A binder for this site on the tRNA(fMet)-specific endonuclease VapC, from the Terrabacteria group, has to satisfy two kinds of chemistry at once. The target's helices expose a stretch of leucine, isoleucine and other nonpolar side chains, bordered by acids and arginines that need either water or a polar partner.

Target sequence: MYLLDTHYCSLILLENQAIIQTIEQIGETNIATSVITAGELIYMAENSKNKQQNLSLINHFIEDIRVYYIDEEIAKVYGQIKAALIKEFGPQQKTKRKTTKITELGFDENDLWIAAITRFHDLTLVTSDSDFTRIQTVINLTLENWRT

The starting design is a 74-residue minibinder with an N-terminal loop and three helices: EEEPGMRGPRRLPGETEEERFARMLRFYARPEHKLPIAELFEDNLAENDPEFAADVEAMKALAEERRREREAAQ

This is the structural model for those sequences.
């Protein structure tokens, strides 16, 4: 199962033929996204000039794709990833680590949630975002970039 | 179509996964959707991603071509 990030879901909507052909070769049964991406696409529609039409188009897309969501099992993995990232990339002093925000280390909270979903369900995350390579240093993640 | 941690896609009766994906693509290929989709991602283009920007511009060009064809057919 391939988990598409927001960028790759956007490429489907833009009719990028290379991405569509890759999906057809892999098999459409193997494609999913996350509720995190769903939220980001909805935000883009809320922020757009043609808000009502774009909300309809985005909701239609979310209904027509597999979506992984968050529960307690995902929350446990998220906490483990966050603690590991602060230990790996944060200050050496334990007391300073307690006040370190993950965003100060250059991570997006949404990426941690996507990584947690990916790890828990043993998915392949499709992304071009290099931040996942940094996350991969502390957790076993299978990553693919379909634009290389 | 509930599995733990995942919601399955909307599906028509008797529809295969290949048929579902093709139906989804045909919906977004409709001429009236091309310009709104292109503008959606243009309005939210915060990344320096020249390939993505080119995809947005290609869809805008396609939307304009379809508009000219409709006007020429009148």
């Amino acid at each position: 199962m391939y988990l598409l990030d927001t960028h790759y879901c956007s490429l489907i909507l833009l009719e990028n033929q290379a991405i569509i052909q890759t999906i057809e070769q892999i098999g459409e049964t193997n494609i999913a996204t996350s509720v995190i991406t769903a939220g980001e696409l909805i935000y883009m529609a809320e922020n757009s000039k043609n808000k009502q039409q774009n909300l309809s188009l985005i909701n239609h897309f979310i209904e027509d794709i597999r979506v992984y969501y968050i529960d307690e099992e995902i929350a446990k993995v998220y906490g483990q990833i966050k603690a590991a990232l602060i230990k790996e990339f944060g200050p050496q002093q334990k007391t300073k680590r307690k006040t370190t925000k993950i965003t100060e280390l250059g991570f997006d909270e949404n990426d941690l949630w996507i990584a947690a979903i990916t790890r828990f369900h043993d998915l392949t995350l499709v992304t071009s975002d290099s931040d996942f390579t940094r996350i991969q240093t502390v957790i076993n993640l299978t990553l693919e970039n379909w634009r290389t | 179509e509930e599995e733990p941690g995942m919601r399955g896609p909307r599906r028509l009766p008797g529809e295969t996964e290949e048929e579902r994906f093709a139906r989804m693509l045909r919906f977004y290929a409709r001429p009236e959707h091309k310009l709104p989709i292109a503008e959606l991602f243009e309005d939210n283009l915060a990344e320096n991603d020249p390939e993505f920007a080119a995809d947005v511009e290609a869809m805008k060009a396609l939307a304009e071509e379809r508009r000219r064809e409709r006007e020429a057919a009148q």

All structures and outcomes here are computed by a structure prediction model rather than measured, and real binding may differ. Each variant is compared with its parent, the best design so far, and its substitutions are carried forward only if predicted binding improves.

## Variant 1: E51G

E51, in the binder's third helix, lies against target R147 and forms a salt bridge with it. Replacing it with glycine is predicted to be neutral. G51 only grazes R147, which suggests that the ion pair adds little, as is common when water competes for both charges.

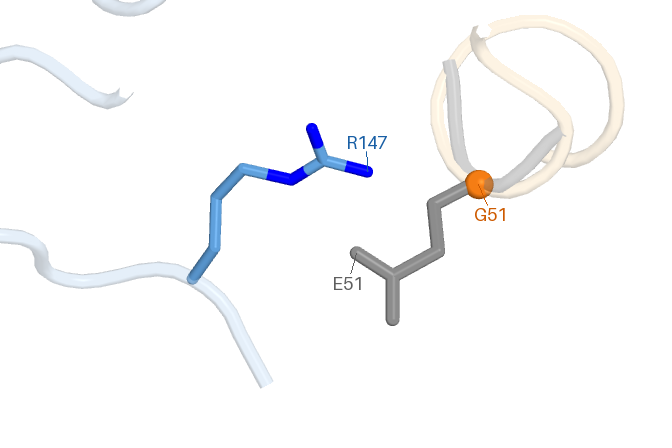
E51G beside target R147, with the old side chain in gray, the new residue in orange and the target in blue. Each close-up shows one of several predicted models, with close polar atoms joined by dashes; the text counts only contacts that most of the models share.

## Variant 2: F41Y and N44S

In the second helix, binder F41 touches target S10, L13, L14, L41 and M44, while binder N44 hydrogen-bonds to target N47 and the M44 backbone. With both substituted, predicted affinity decreases.

Y41 gains a hydrogen bond to S10 but loses target L41, and the short serine gives up the asparagine's bonds. The cost could come from those losses or from placing a hydroxyl among nonpolar neighbors.

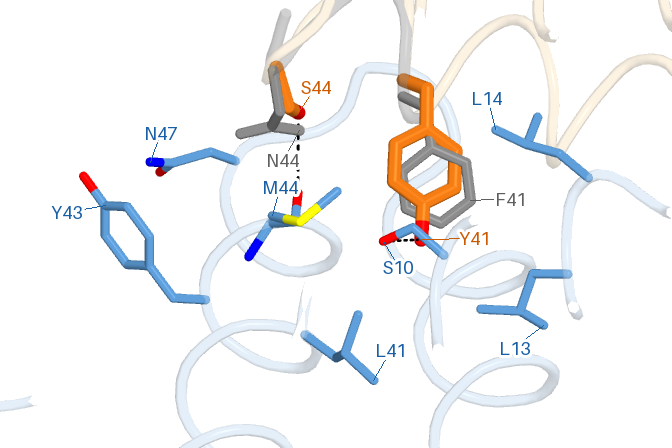
F41Y and N44S with target S10, L13, L14, L41, M44 and N47.

## Variant 3: E3L and E18Y

Binder E3, in the N-terminal loop, has no lasting partner, and E18 in the first helix only brushes target E28. Computed binding is essentially unchanged by the pair. Neither leucine nor tyrosine engages the target any further, so their nonpolar surface probably goes unused.

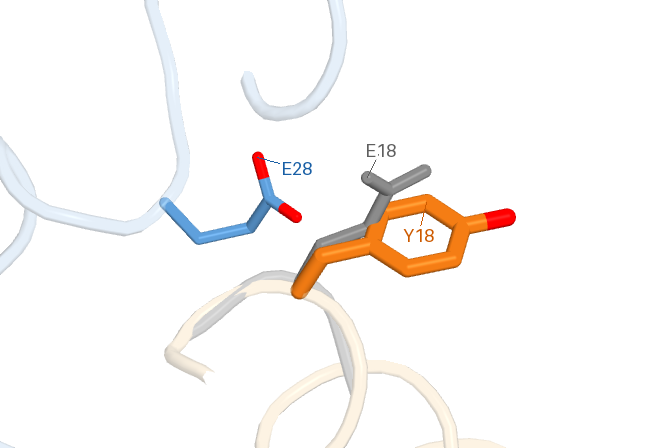
E18Y near target E28.

## Variant 4: F21W and Y28F

Both positions lie in the binder's first helix. F21 touches target I23 and E28, while Y28 rests on target L13, L57 and F61 and hydrogen-bonds to the backbone of L57 and F61. The variant is a better predicted binder and becomes the parent.

W21 additionally reaches target I12 and E24, donating a hydrogen bond to E24. F28 lacks the hydroxyl's bonds but keeps the nonpolar contacts and adds target H60. The indole plausibly suits a patch that is part greasy and part acidic, though either substitution could account for the gain.

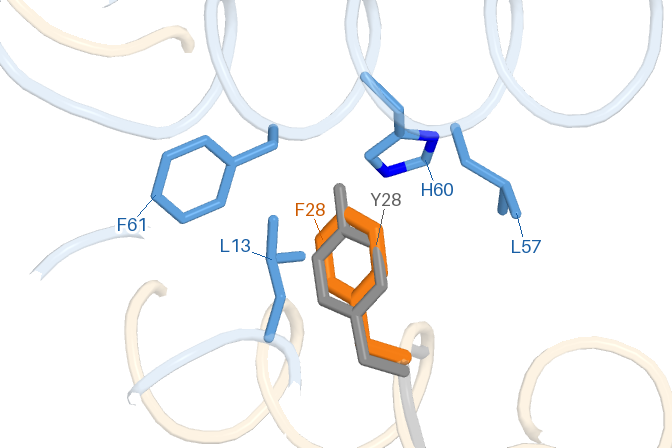
Y28F among target L13, L57, H60 and F61.

## Variant 5: M6W

M6, in the binder's N-terminal loop, leans on target R66 and Y68. Tryptophan leaves predicted affinity about the same. The larger ring finds the same partners, so extra bulk seems to offer little here.

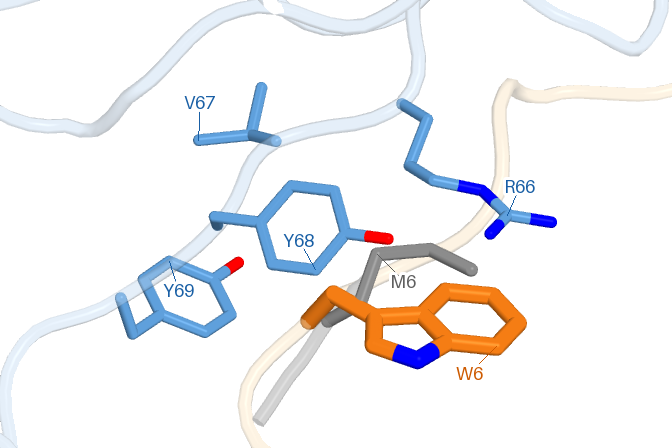
M6W alongside target R66, V67, Y68 and Y69.

## Variant 6: P36L

P36 sits in the binder's second helix, touching target Q53. The change to leucine is predicted to be neutral. L36 extends to target N50 and L57, while binder L40 loses target A45, so gains and losses may cancel.

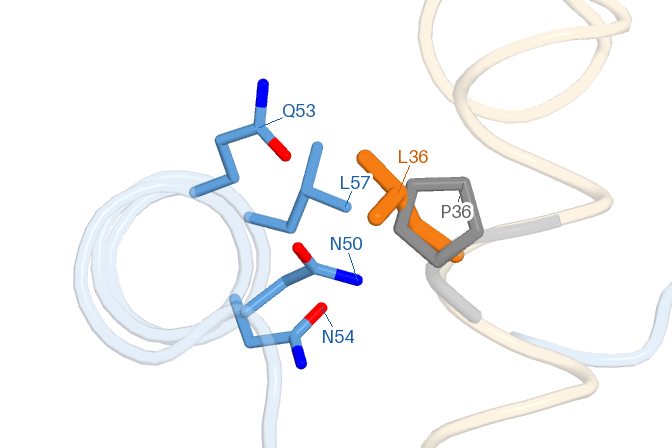
P36L with target N50, Q53, N54 and L57.

## Variant 7: G5K

Binder G5 holds target Y69 through backbone hydrogen bonding. With lysine in this loop position, computed binding holds steady. K5 keeps the backbone pairing, forms salt bridges with target D71 and E73, and meets target F120 and H121. The cost of desolvating and ordering a flexible lysine may offset these additions.

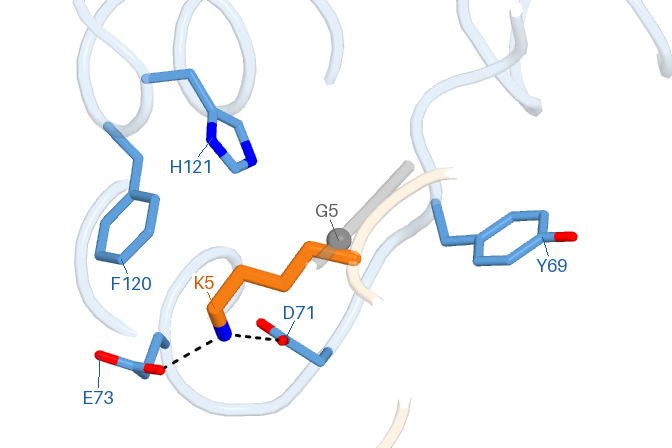
G5K with target Y69, D71, E73, F120 and H121.

## Variant 8: E17D

E17, in the binder's first helix, touches target T29 and pairs with target R66. Shortening it to aspartate makes no appreciable difference to predicted affinity. D17 retains both interactions and also meets target E28, so either acid appears to serve.

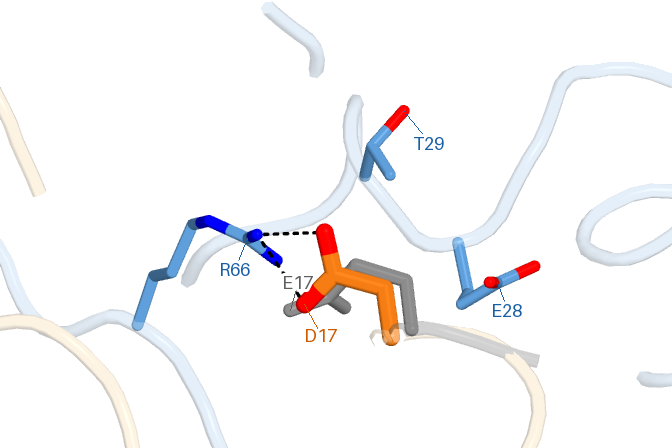
E17D beside target E28, T29 and R66.

## Variant 9: F28I

The parent's F28 lies against target L13, L57, H60 and F61. Predicted affinity increases with isoleucine, and the substitution is carried forward.

I28 keeps L13 and L57, leaves H60 and F61, and picks up target E15. Nearby, binder E32 and H33 gain target Q53 and binder P36 gains target N50, although some nonpolar contacts elsewhere disappear. A compact, branched side chain may let the helices settle more favorably than a ring does.

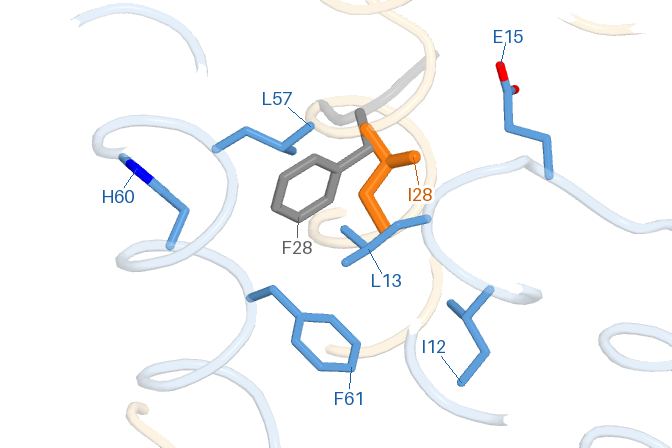
F28I among target L13, E15, L57, H60 and F61.

## Variant 10: M59A

M59 extends from the binder's third helix to target L14 and E15. Trimming it to alanine is predicted to be beneficial, giving a new parent.

A59 still touches L14. Target E15 now lies against binder K34 and forms a salt bridge with binder R66. Removing the methionine probably gives these basic residues better access to the acid.

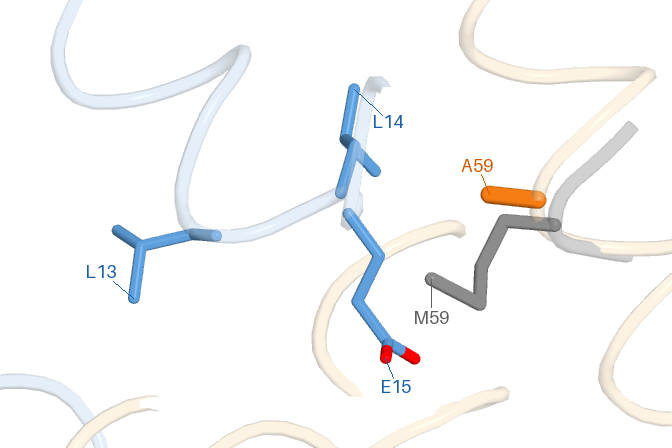
M59A next to target L13, L14 and E15.

## Variant 11: P4L

Binder P4, in the N-terminal loop, makes only glancing contact with target H121. The leucine variant is about as good a predicted binder as its parent. L4 forms a hydrogen bond to H121 through its backbone, but the side chain apparently finds nothing to hold.

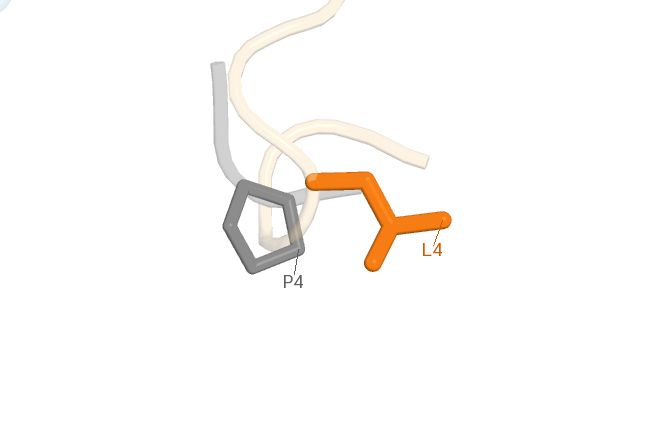
P4L, with no target residue close enough to be drawn.

## Variant 12: A59V

The parent's A59 touches target L14. When it becomes valine, computed binding goes down. V59 still meets L14, but target E15 loses its close packing with binder K34 and its salt bridge to binder R66. These interactions are also absent with methionine, supporting the idea that position 59 must be small to leave room for them.

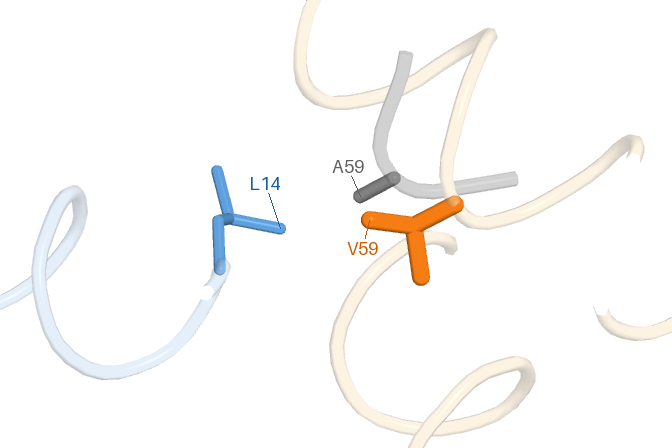
A59V against target L14.

## Variant 13: I28L and D49Y

Binder I28 contacts target L13, E15 and L57, and D49, in the loop before the third helix, skims target H7. Predicted affinity is lower with the two substitutions.

L28 trades E15 for target I12, and Y49 settles against H7. Meanwhile, the binder's second helix loses contacts with target S48 and Q53 and a hydrogen bond to target N54. A shift of that helix may be the cost, but it cannot be assigned to either substitution alone.

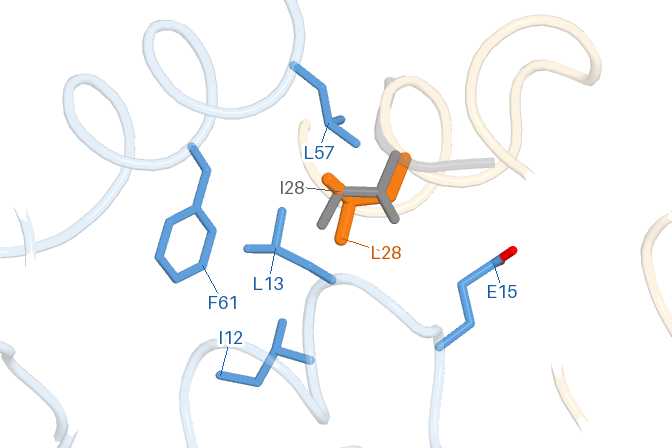
I28L among target I12, L13, E15, L57 and F61.

## Variant 14: K34L and F41L

In the binder's second helix, K34 forms a salt bridge with target E15, and F41 contacts target S10, L13, L14, L41 and M44. Computed binding goes up with leucine at both positions, and the pair is kept.

L34 gives up E15 for target L14. The binder's new L41 touches only S10 and L14, while binder I37 and L45 regain target L13 and M44, respectively. Closer aliphatic packing around L14 may outweigh the lost ion pair, though the individual contributions are unresolved.

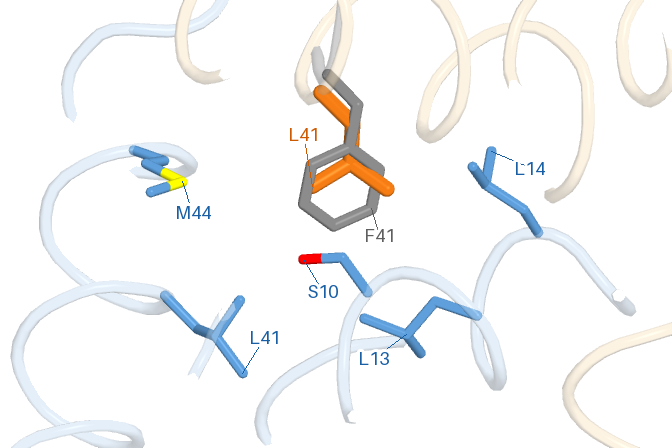
F41L with target S10, L13, L14, L41 and M44.

## Variant 15: W21R

Binder W21 covers target I23, E24 and E28 and hydrogen-bonds to E24. Arginine here is predicted to be strongly deleterious.

R21 makes a salt bridge with E28 but abandons I23 and E24, and binder E17 loses its hold on target T29 and R66. Complementary charge apparently cannot replace the broad, rigid face of the indole.

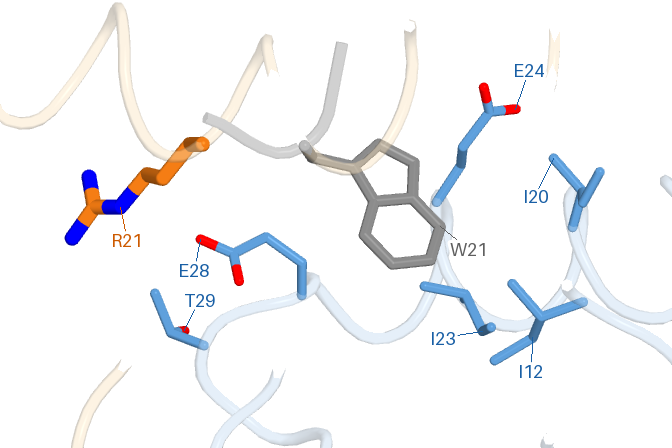
W21R with target I23, E24, E28 and T29.

## Variant 16: F27R

F27, in the binder's first helix, lies across target S56, L57 and H60. Predicted affinity stays level with arginine. R27 keeps only H60, and neighboring binder I28 exchanges target L57 for I12. The position may be exposed enough to keep a charge hydrated, making the ring dispensable.

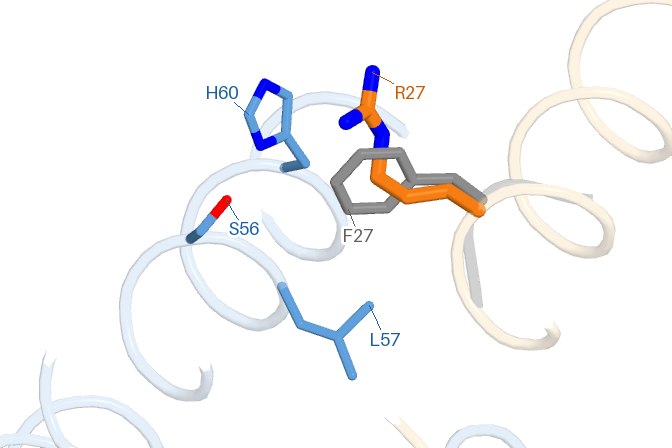
F27R beside target S56, L57 and H60.

## Variant 17: E2Q

E2, near the binder's N terminus, has no persistent contact with the target. Removing its charge with glutamine is predicted to be neutral. Q2 is equally unengaged, as might be expected of a loose chain end.

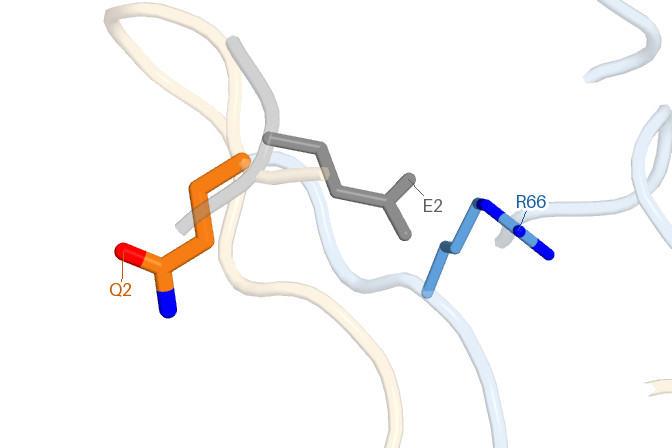
E2Q with target R66.

## What this target wants from a binder

The best design overall is variant 14, which carries F21W, Y28I, K34L, F41L and M59A relative to the start. Its predicted affinity is far higher than the starting design's, and its interface is modelled with confidence.

Final sequence: EEEPGMRGPRRLPGETEEERWARMLRFIARPEHLLPIAELLEDNLAENDPEFAADVEAAKALAEERRREREAAQ

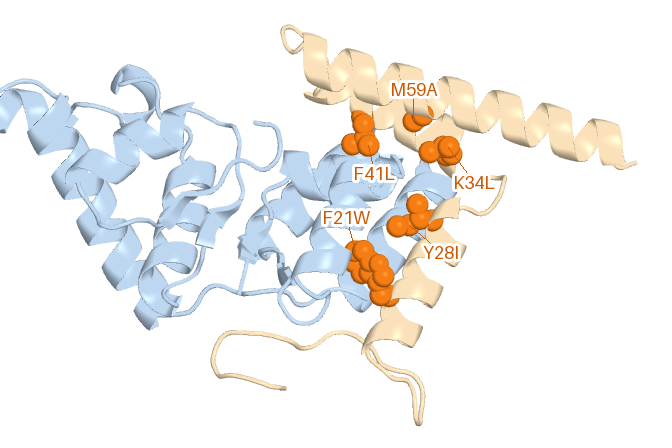
The final complex, with the target in pale blue, the binder in pale orange and the side chains that differ from the start as orange spheres.

The predictions favor a large aromatic at binder position 21, where tryptophan covers target I23 and hydrogen-bonds to target E24. Over target L13, L14 and L57 they favor medium-sized aliphatic side chains: isoleucine at binder position 28 and, tested only together, leucines at 34 and 41. Position 59 does best as alanine, probably because it lets binder R66 reach target E15.

Several unvaried residues also carry the modelled interface, although their importance is untested. Binder M24, L40 and F52 supply nonpolar packing, binder R7 pairs with the backbone of target V67, and binder R10 and R23 meet the acidic patch at target E63 and D64.

The predictions argue against arginine at binder position 21 above all, and also against methionine or valine at 59 and the combinations F41Y with N44S and I28L with D49Y. The changes tried in the N-terminal loop bring no computed benefit, even when they add salt bridges. At this site, the predictions mainly reward side chains sized to fit the target's nonpolar surface while leaving its acidic neighbors a polar partner.